# Fitting a minibinder to a molybdopterin oxidoreductase subunit

This site posed a mixed chemical problem. Its β-strands offered backbone groups and small hydroxyl side chains that needed well-placed hydrogen-bond partners, while hydrophobic patches lay close to arginines and lysines. A binder had to cover the greasy parts without stranding the polar ones.

The target was the 4Fe-4S cluster-binding subunit of a molybdopterin oxidoreductase, possibly just one domain of it, and the binder was a 79-residue miniprotein. All structures and binding outcomes here were computed, and none was measured.

Target sequence: MIKKLTCISCPIGCELTVYVEGDDIKVEGNRCPRGFEYAKNEVTNPQRMLTISVKVENGVMDLVSARTDRPIPKKMLEEAISYIKGLKVQAPIKRGDIIVKDLLNTGANLIATRTVLKK

Starting binder: NILEEVKQLFKSFLESGDYSEKAIKKLIKTIKKKIKKADDDEKEKAKSLLDSFLFGLEDDEYDREEVVEMHINNIHLYL

Each variant was made from the running best and compared with it. Every swap was in the binder.

## 1. D59E/E69R/L77A

According to the prediction, D59E/E69R/L77A bound far worse than the starting design. Binder Asp59 and Glu69 had formed salt bridges with target Arg114 and Arg48, while binder Leu77 had rested against target Lys55 and Leu63. The swaps lengthened one acid, reversed the other's charge and trimmed the leucine. No reliable pose emerged, so the new contacts were unknown.

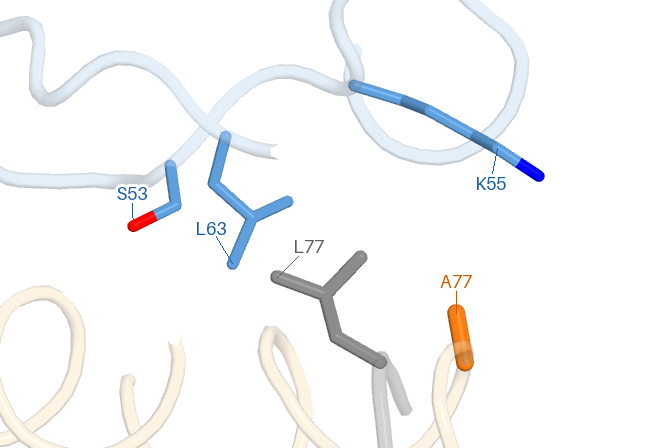
L77A near target Ser53, Lys55 and Leu63, with the old side chain gray, the new one orange and target residues blue. Each close-up shows one of several predicted models, with close polar atoms joined by dashes; the text goes by what most predictions agree on, which may be fewer bonds.

## 2. D59T/Y62Q/E66Q

The sequence containing D59T/Y62Q/E66Q was predicted to bind much more loosely. Binder Tyr62, in a loop, had covered target Thr51, Ser65 and Thr113 and hydrogen-bonded to the last. Its ring went along with the charges that had paired with target Arg114 and Arg67. The model could not place this variant with confidence, and no single loss could be blamed.

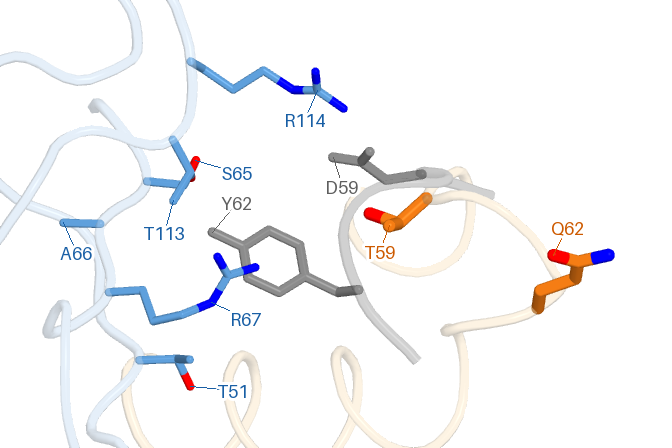
Y62Q and D59T, laid onto the earlier design's pose, near target Thr51, Ser65, Thr113 and Arg114.

## 3. E66L/M70N/L77F

For E66L/M70N/L77F, the computed call was that binding was sharply down. Met70, on the binder's fourth helix, had nestled against target Thr51, Ile52 and Ser65. Asparagine was shorter and more polar, plausibly a poor substitute there, though the variant also lost an acid and gained a bulky ring. Its placement was uncertain.

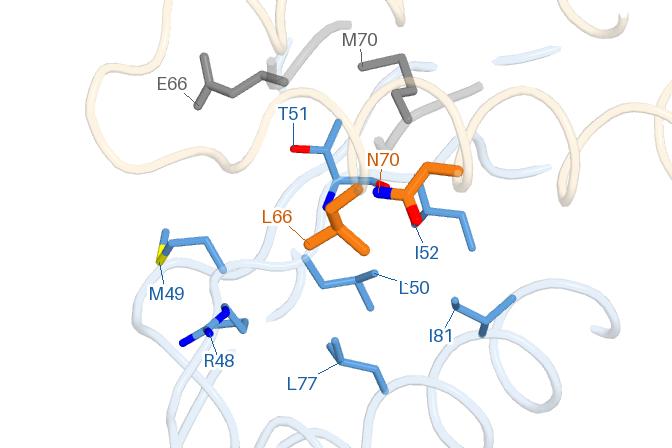
M70N and E66L near target Arg48, Thr51 and Ile52.

## 4. Y62V/E66M

With Y62V/E66M, predicted binding weakened greatly, and no dependable pose remained. Valine could not reproduce the hydrogen bond from binder Tyr62 to target Thr113, and methionine could not replace the salt bridge from binder Glu66 to target Arg67. Both positions may have needed a polar tip.

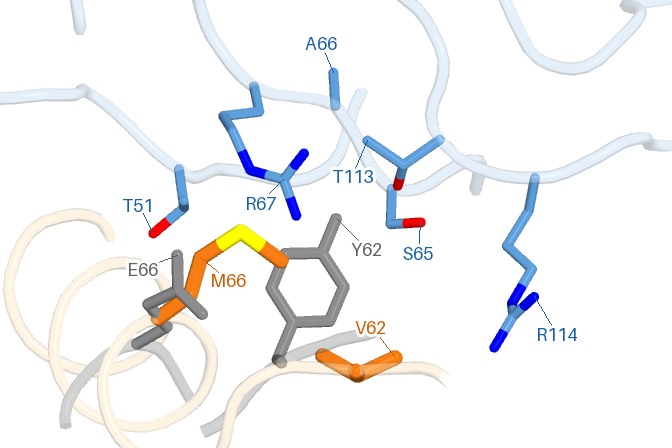
Y62V and E66M, laid onto the earlier design's pose, near target Thr51, Arg67 and Thr113.

## 5. E61Q/E69Y/L77M

The model had E61Q/E69Y/L77M binding far worse than the running best. Binder Glu61 had paired with both Arg67 and Arg95 of the target, and glutamine kept its shape without its charge. Tyrosine removed the acid facing target Arg48, while methionine was a milder change. Lost charge pairing was a plausible cause, but there was no trustworthy pose to check.

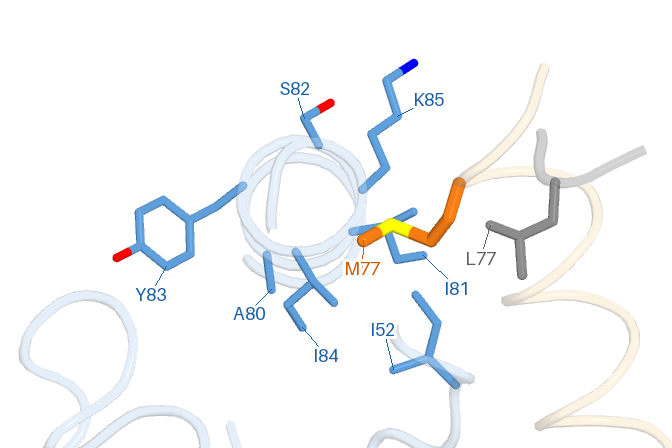
L77M, laid onto the earlier design's pose, near target Ile52, Ile81, Ile84 and Lys85.

## 6. E69L/H76E

The sequence containing E69L/H76E was expected to bind much less tightly. Binder His76 had leaned on target Lys85, so a glutamate there might have offered a salt bridge. Leucine, meanwhile, gave up the one between binder Glu69 and target Arg48. The binding geometry was unresolved, leaving no evidence that a new pair formed.

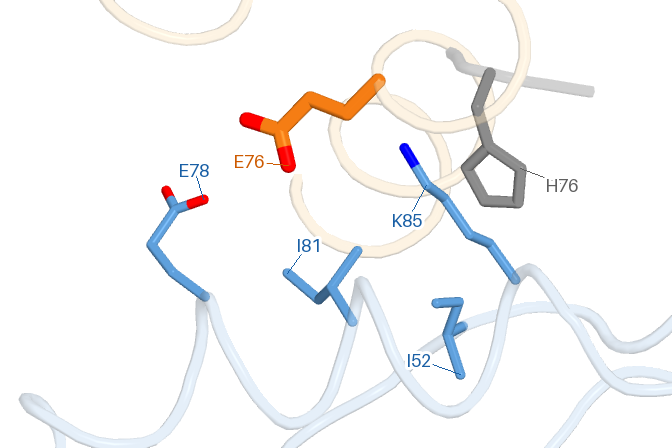
H76E, laid onto the earlier design's pose, near target Glu78, Ile81 and Lys85.

## 7. E66D/N74H/H76D

The prediction for E66D/N74H/H76D put binding steeply down. Binder Asn74 had hydrogen-bonded to both the backbone and the side chain of target Ser53, an arrangement that a histidine ring might struggle to copy. Aspartate also shortened the reach toward target Arg67 and put an acid near target Lys85. No convincing pose showed which change mattered.

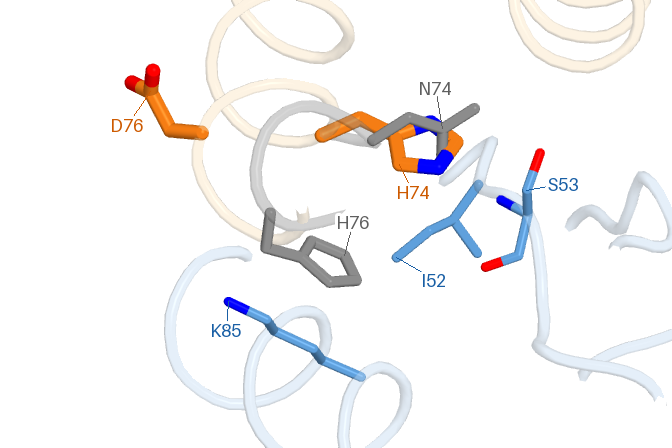
N74H and H76D near target Ile52, Ser53 and Lys85.

## 8. K26S/N74D/H76K

With K26S/N74D/H76K, modelled binding fell a long way. Binder Lys26 had made no lasting target contact. Aspartate at 74 lacked the amide's ability to donate a hydrogen bond to target Ser53, and lysine at 76 risked repelling target Lys85. Both explanations remained inferences, since the variant had no reliable placement.

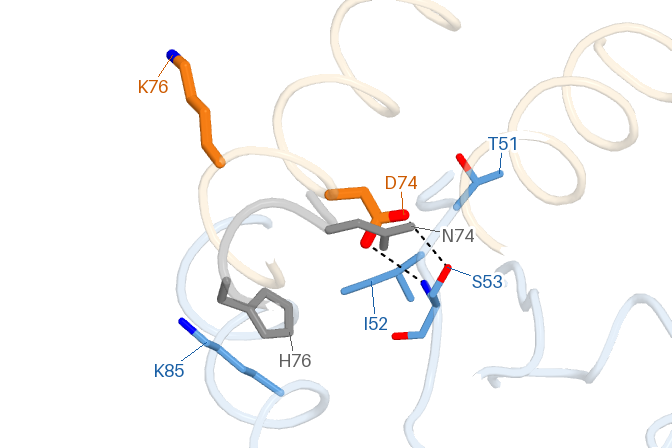
N74D and H76K near target Thr51, Ser53 and Lys85.

## 9. Y62V/N73L/H76N

According to the prediction, Y62V/N73L/H76N bound worse than the running best. Binder Asn73 had hydrogen-bonded to the backbone of target Thr51 while touching target Ile52 and Ile81. Leucine could suit those isoleucines but could not supply the bond, and the rings at binder positions 62 and 76 went too. The pose was uncertain, and the contacts did not explain why this drop was milder than earlier ones.

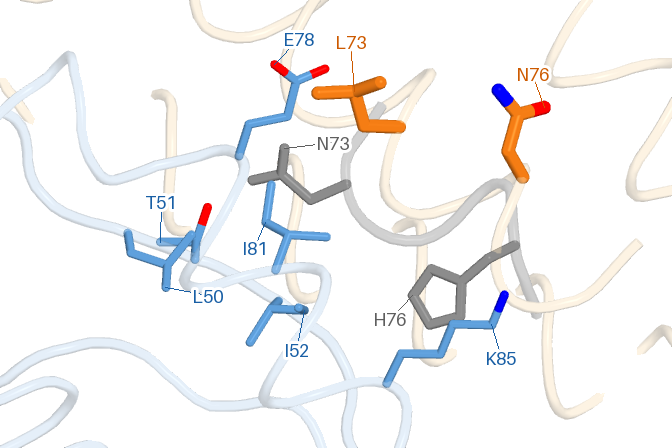
N73L and H76N near target Thr51, Ile52, Ile81 and Lys85.

## 10. M70Q/N73S/H76F

The M70Q/N73S/H76F sequence was computed to bind far more loosely. Glutamine made binder position 70 more polar against target Ile52, and serine at 73 may have been too short to reach the target Thr51 backbone. Phenylalanine kept a ring where His76 had met target Lys85. The model settled on no clear arrangement.

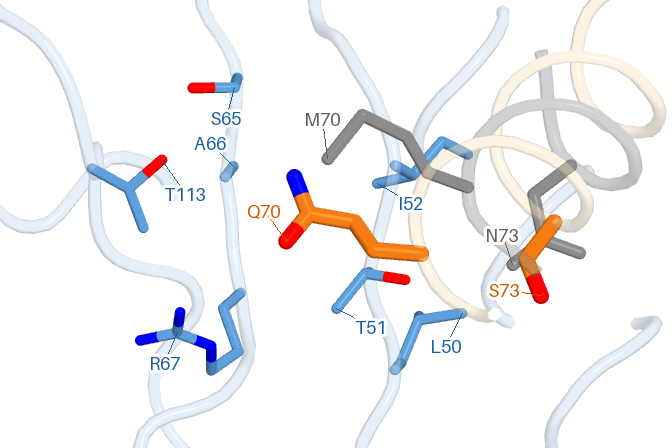
M70Q and N73S, laid onto the earlier design's pose, near target Thr51, Ile52 and Ser65.

## 11. Y62T/E69Q/N74S

For Y62T/E69Q/N74S, the modelled verdict was that binding was well down, with no credible pose. All the new side chains could form hydrogen bonds, but threonine and serine had less reach toward target Thr113 and Ser53, and glutamine offered target Arg48 no charge. Keeping polarity alone seemed insufficient. The starting design was still the running best.

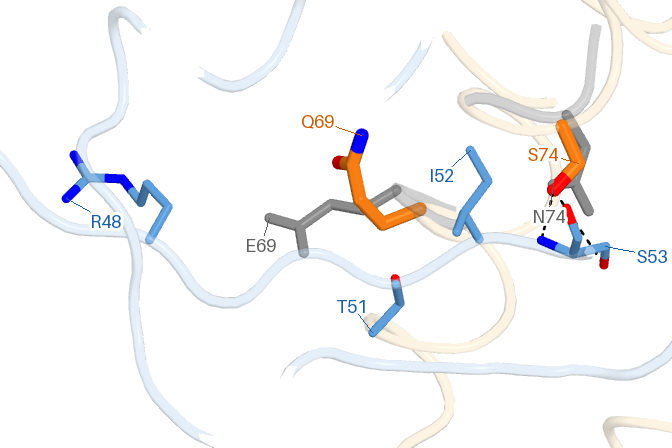
N74S and E69Q near target Arg48, Thr51 and Ser53.

## 12. F55A/G56D

With F55A/G56D, predicted binding improved greatly. Neither Phe55 nor Gly56, on the binder's third helix, had made a steady target contact. Now Asp56 formed a salt bridge with target Arg114, and Ala55 grazed target Met61 and Arg114.

The interface shifted elsewhere too. Binder Ser48 hydrogen-bonded to target Asp62, and binder Ser52 met target Leu63. Binder Leu77 traded its packing against target Lys55 and Leu63 for a backbone hydrogen bond to Lys55, and binder His76 left target Lys85.

Removing the phenyl ring may have let the helix settle closer while the acid anchored it, but the swaps were not tested separately. Both were carried forward in the new running best.

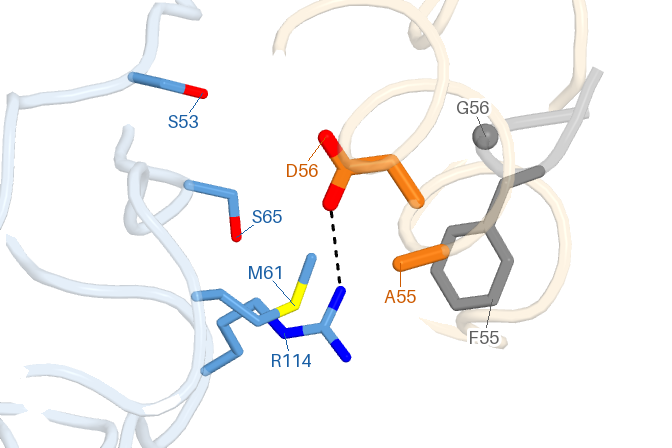
G56D and F55A near target Ser53, Met61, Ser65 and Arg114.

## 13. D56N/E61N/L79Y

The model had D56N/E61N/L79Y binding far worse than the new running best. The asparagines neutralized the acids paired with target Arg114, Arg67 and Arg95. Binder Leu79 had bonded to target Lys85 through its backbone, which tyrosine could in principle also do. That made lost charge the likelier cause, although no firm pose confirmed it.

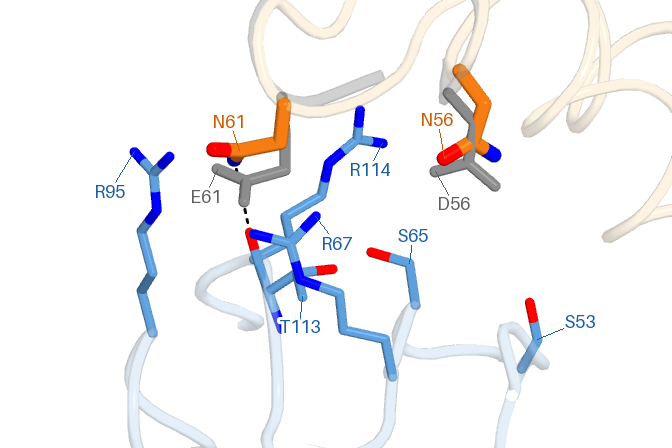
E61N and D56N near target Arg67, Arg95 and Arg114.

## 14. D51W/Y62K/M70T

The sequence containing D51W/Y62K/M70T was predicted to bind much more weakly. Binder Trp51 lay against target Met61, which the aspartate had only brushed. Binder Lys62 hydrogen-bonded to target Ser65 and Thr113, replacing the tyrosine's packing. Binder Thr70 gained a hydrogen bond to target Thr51 and still touched Ile52, but lost Ser65.

Binder Asp56, Asp59 and Glu66 picked up target Ser65, Arg95 and Thr51, respectively. However, binder Glu61 lost target Arg67, and binder Leu77 came away from target Ile84 and Lys85. The new contacts apparently did not make up for the disturbed packing along the fourth helix.

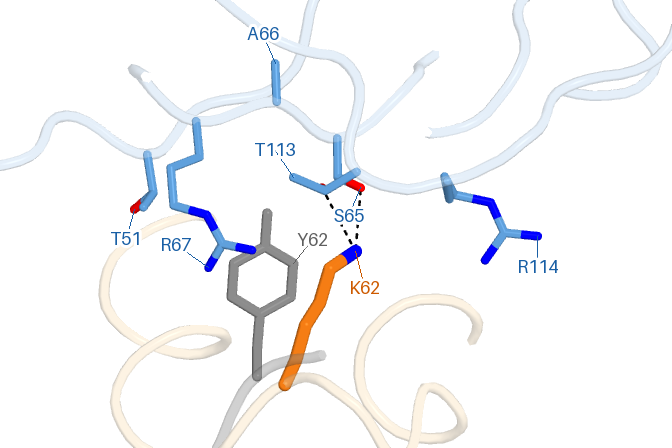
Y62K near target Thr51, Ser65 and Thr113.

## 15. A55L/E61A/Y78Q

The computed call on A55L/E61A/Y78Q was that binding was far down. Leucine restored bulk at binder position 55, alanine removed the acid serving target Arg67 and Arg95, and glutamine replaced the ring that had lain against target Lys55. Any of these could have hurt, and the variant could not be positioned reliably.

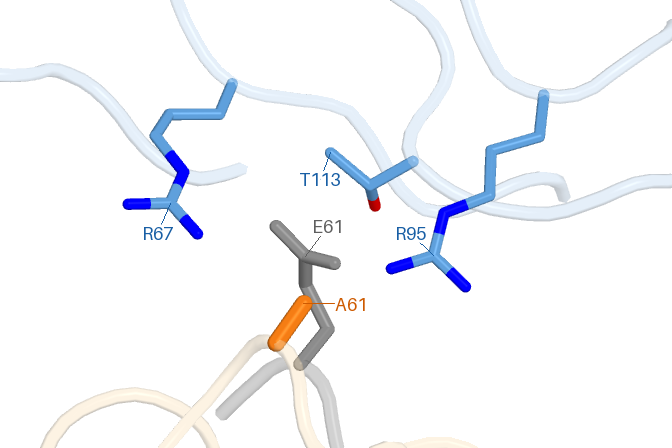
E61A near target Arg67, Arg95 and Thr113.

## 16. D59V/Y62Q/N73E

With D59V/Y62Q/N73E, expected binding weakened severely, and the pose was indeterminate. Binder Asp59 had by now only skimmed target Thr113 and Arg114, while binder Tyr62 still covered target Thr51 and Thr113. Glutamate at 73 brought a charge beside target Ile52 and Ile81 and removed an amide bonded to the strand backbone, plausibly a costly combination.

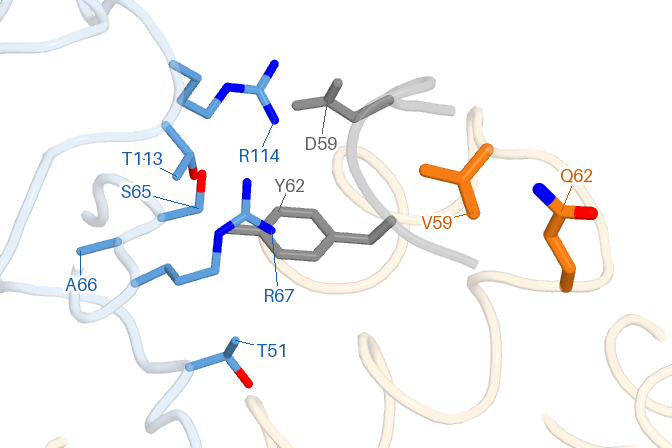
Y62Q and D59V, laid onto the earlier design's pose, near target Thr51, Thr113 and Arg114.

## 17. S52A/Y62K/H71S

According to the prediction, S52A/Y62K/H71S bound better than the running best, and it took over that role. Binder Ala52 kept the contact with target Leu63, now with a nonpolar side chain. Neither histidine nor serine at binder position 71 touched the target steadily. Binder Lys62 hydrogen-bonded to target Ser65 and Thr113, including the latter's backbone, despite the like charge of target Arg95 nearby.

Binder Ser48 added packing against target Asp62, and binder Asp56 bonded to target Ser65. Binder Asp59 paired with target Arg95, perhaps offsetting the repulsion, while binder Glu61 lost target Arg67.

Y62K had also appeared in variant 14, so that loss more likely came from D51W or M70T, or from the combination. The gain here could not be assigned to lysine alone.

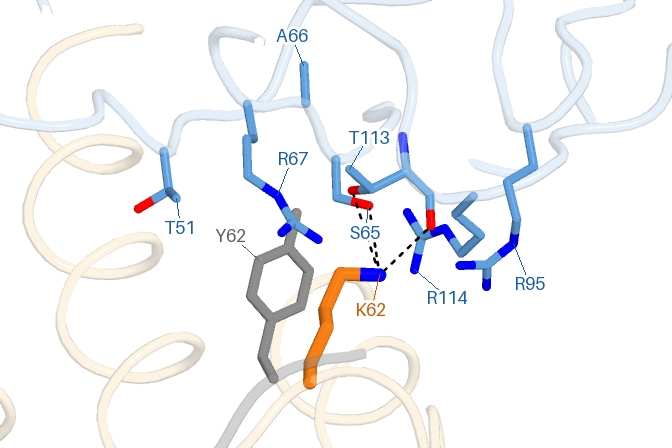
Y62K near target Ser65, Arg95 and Thr113.

## The overall best design

Variant 17 was the best overall, carrying S52A/F55A/G56D/Y62K/H71S. It had a confidently modelled interface and was predicted to bind far better than the start.

Final binder: NILEEVKQLFKSFLESGDYSEKAIKKLIKTIKKKIKKADDDEKEKAKSLLDAFLADLEDDEKDREEVVEMSINNIHLYL

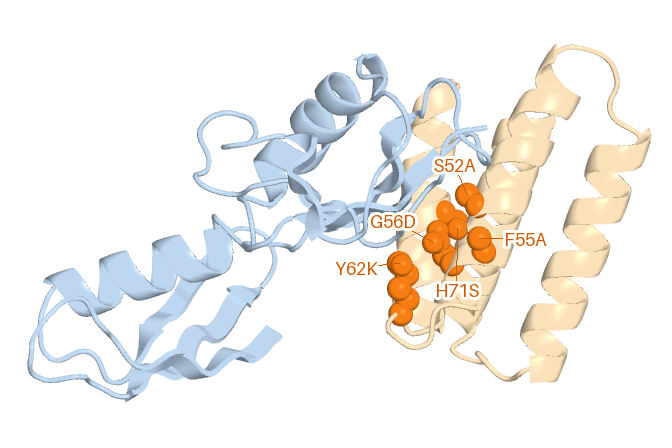
The whole final complex, with the target pale blue, the binder pale orange and side chains that differ from the start shown as orange spheres.

## What this target wants

The predictions favored acids facing the target's arginines: binder Asp56 with Arg114, Asp59 and Glu61 with Arg95, and Glu66 with Arg67. Within that charged region, binder position 62 seemed to need a long side chain able to hydrogen-bond to target Thr113. Tyrosine and lysine both served, whereas valine, threonine and glutamine appeared only in losing variants.

Along the target's strand, the predictions favored amides at binder Asn73 and Asn74, bonded to Thr51 and Ser53. Packing came from binder Met70 against target Thr51, Ile52 and Ser65, binder Leu77 against target Ile52 and Ile84, and binder Tyr78 against target Lys55 and Leu63. On the third helix, small residues at binder positions 52 and 55 suited target Leu63 and Met61, with binder Ser48 bonding to target Asp62.

The changes to avoid, by these predictions, were neutralizing the acids, replacing either asparagine, making position 70 polar and putting bulk at 55. Because swaps always came in groups, those warnings applied most firmly to the combinations tried.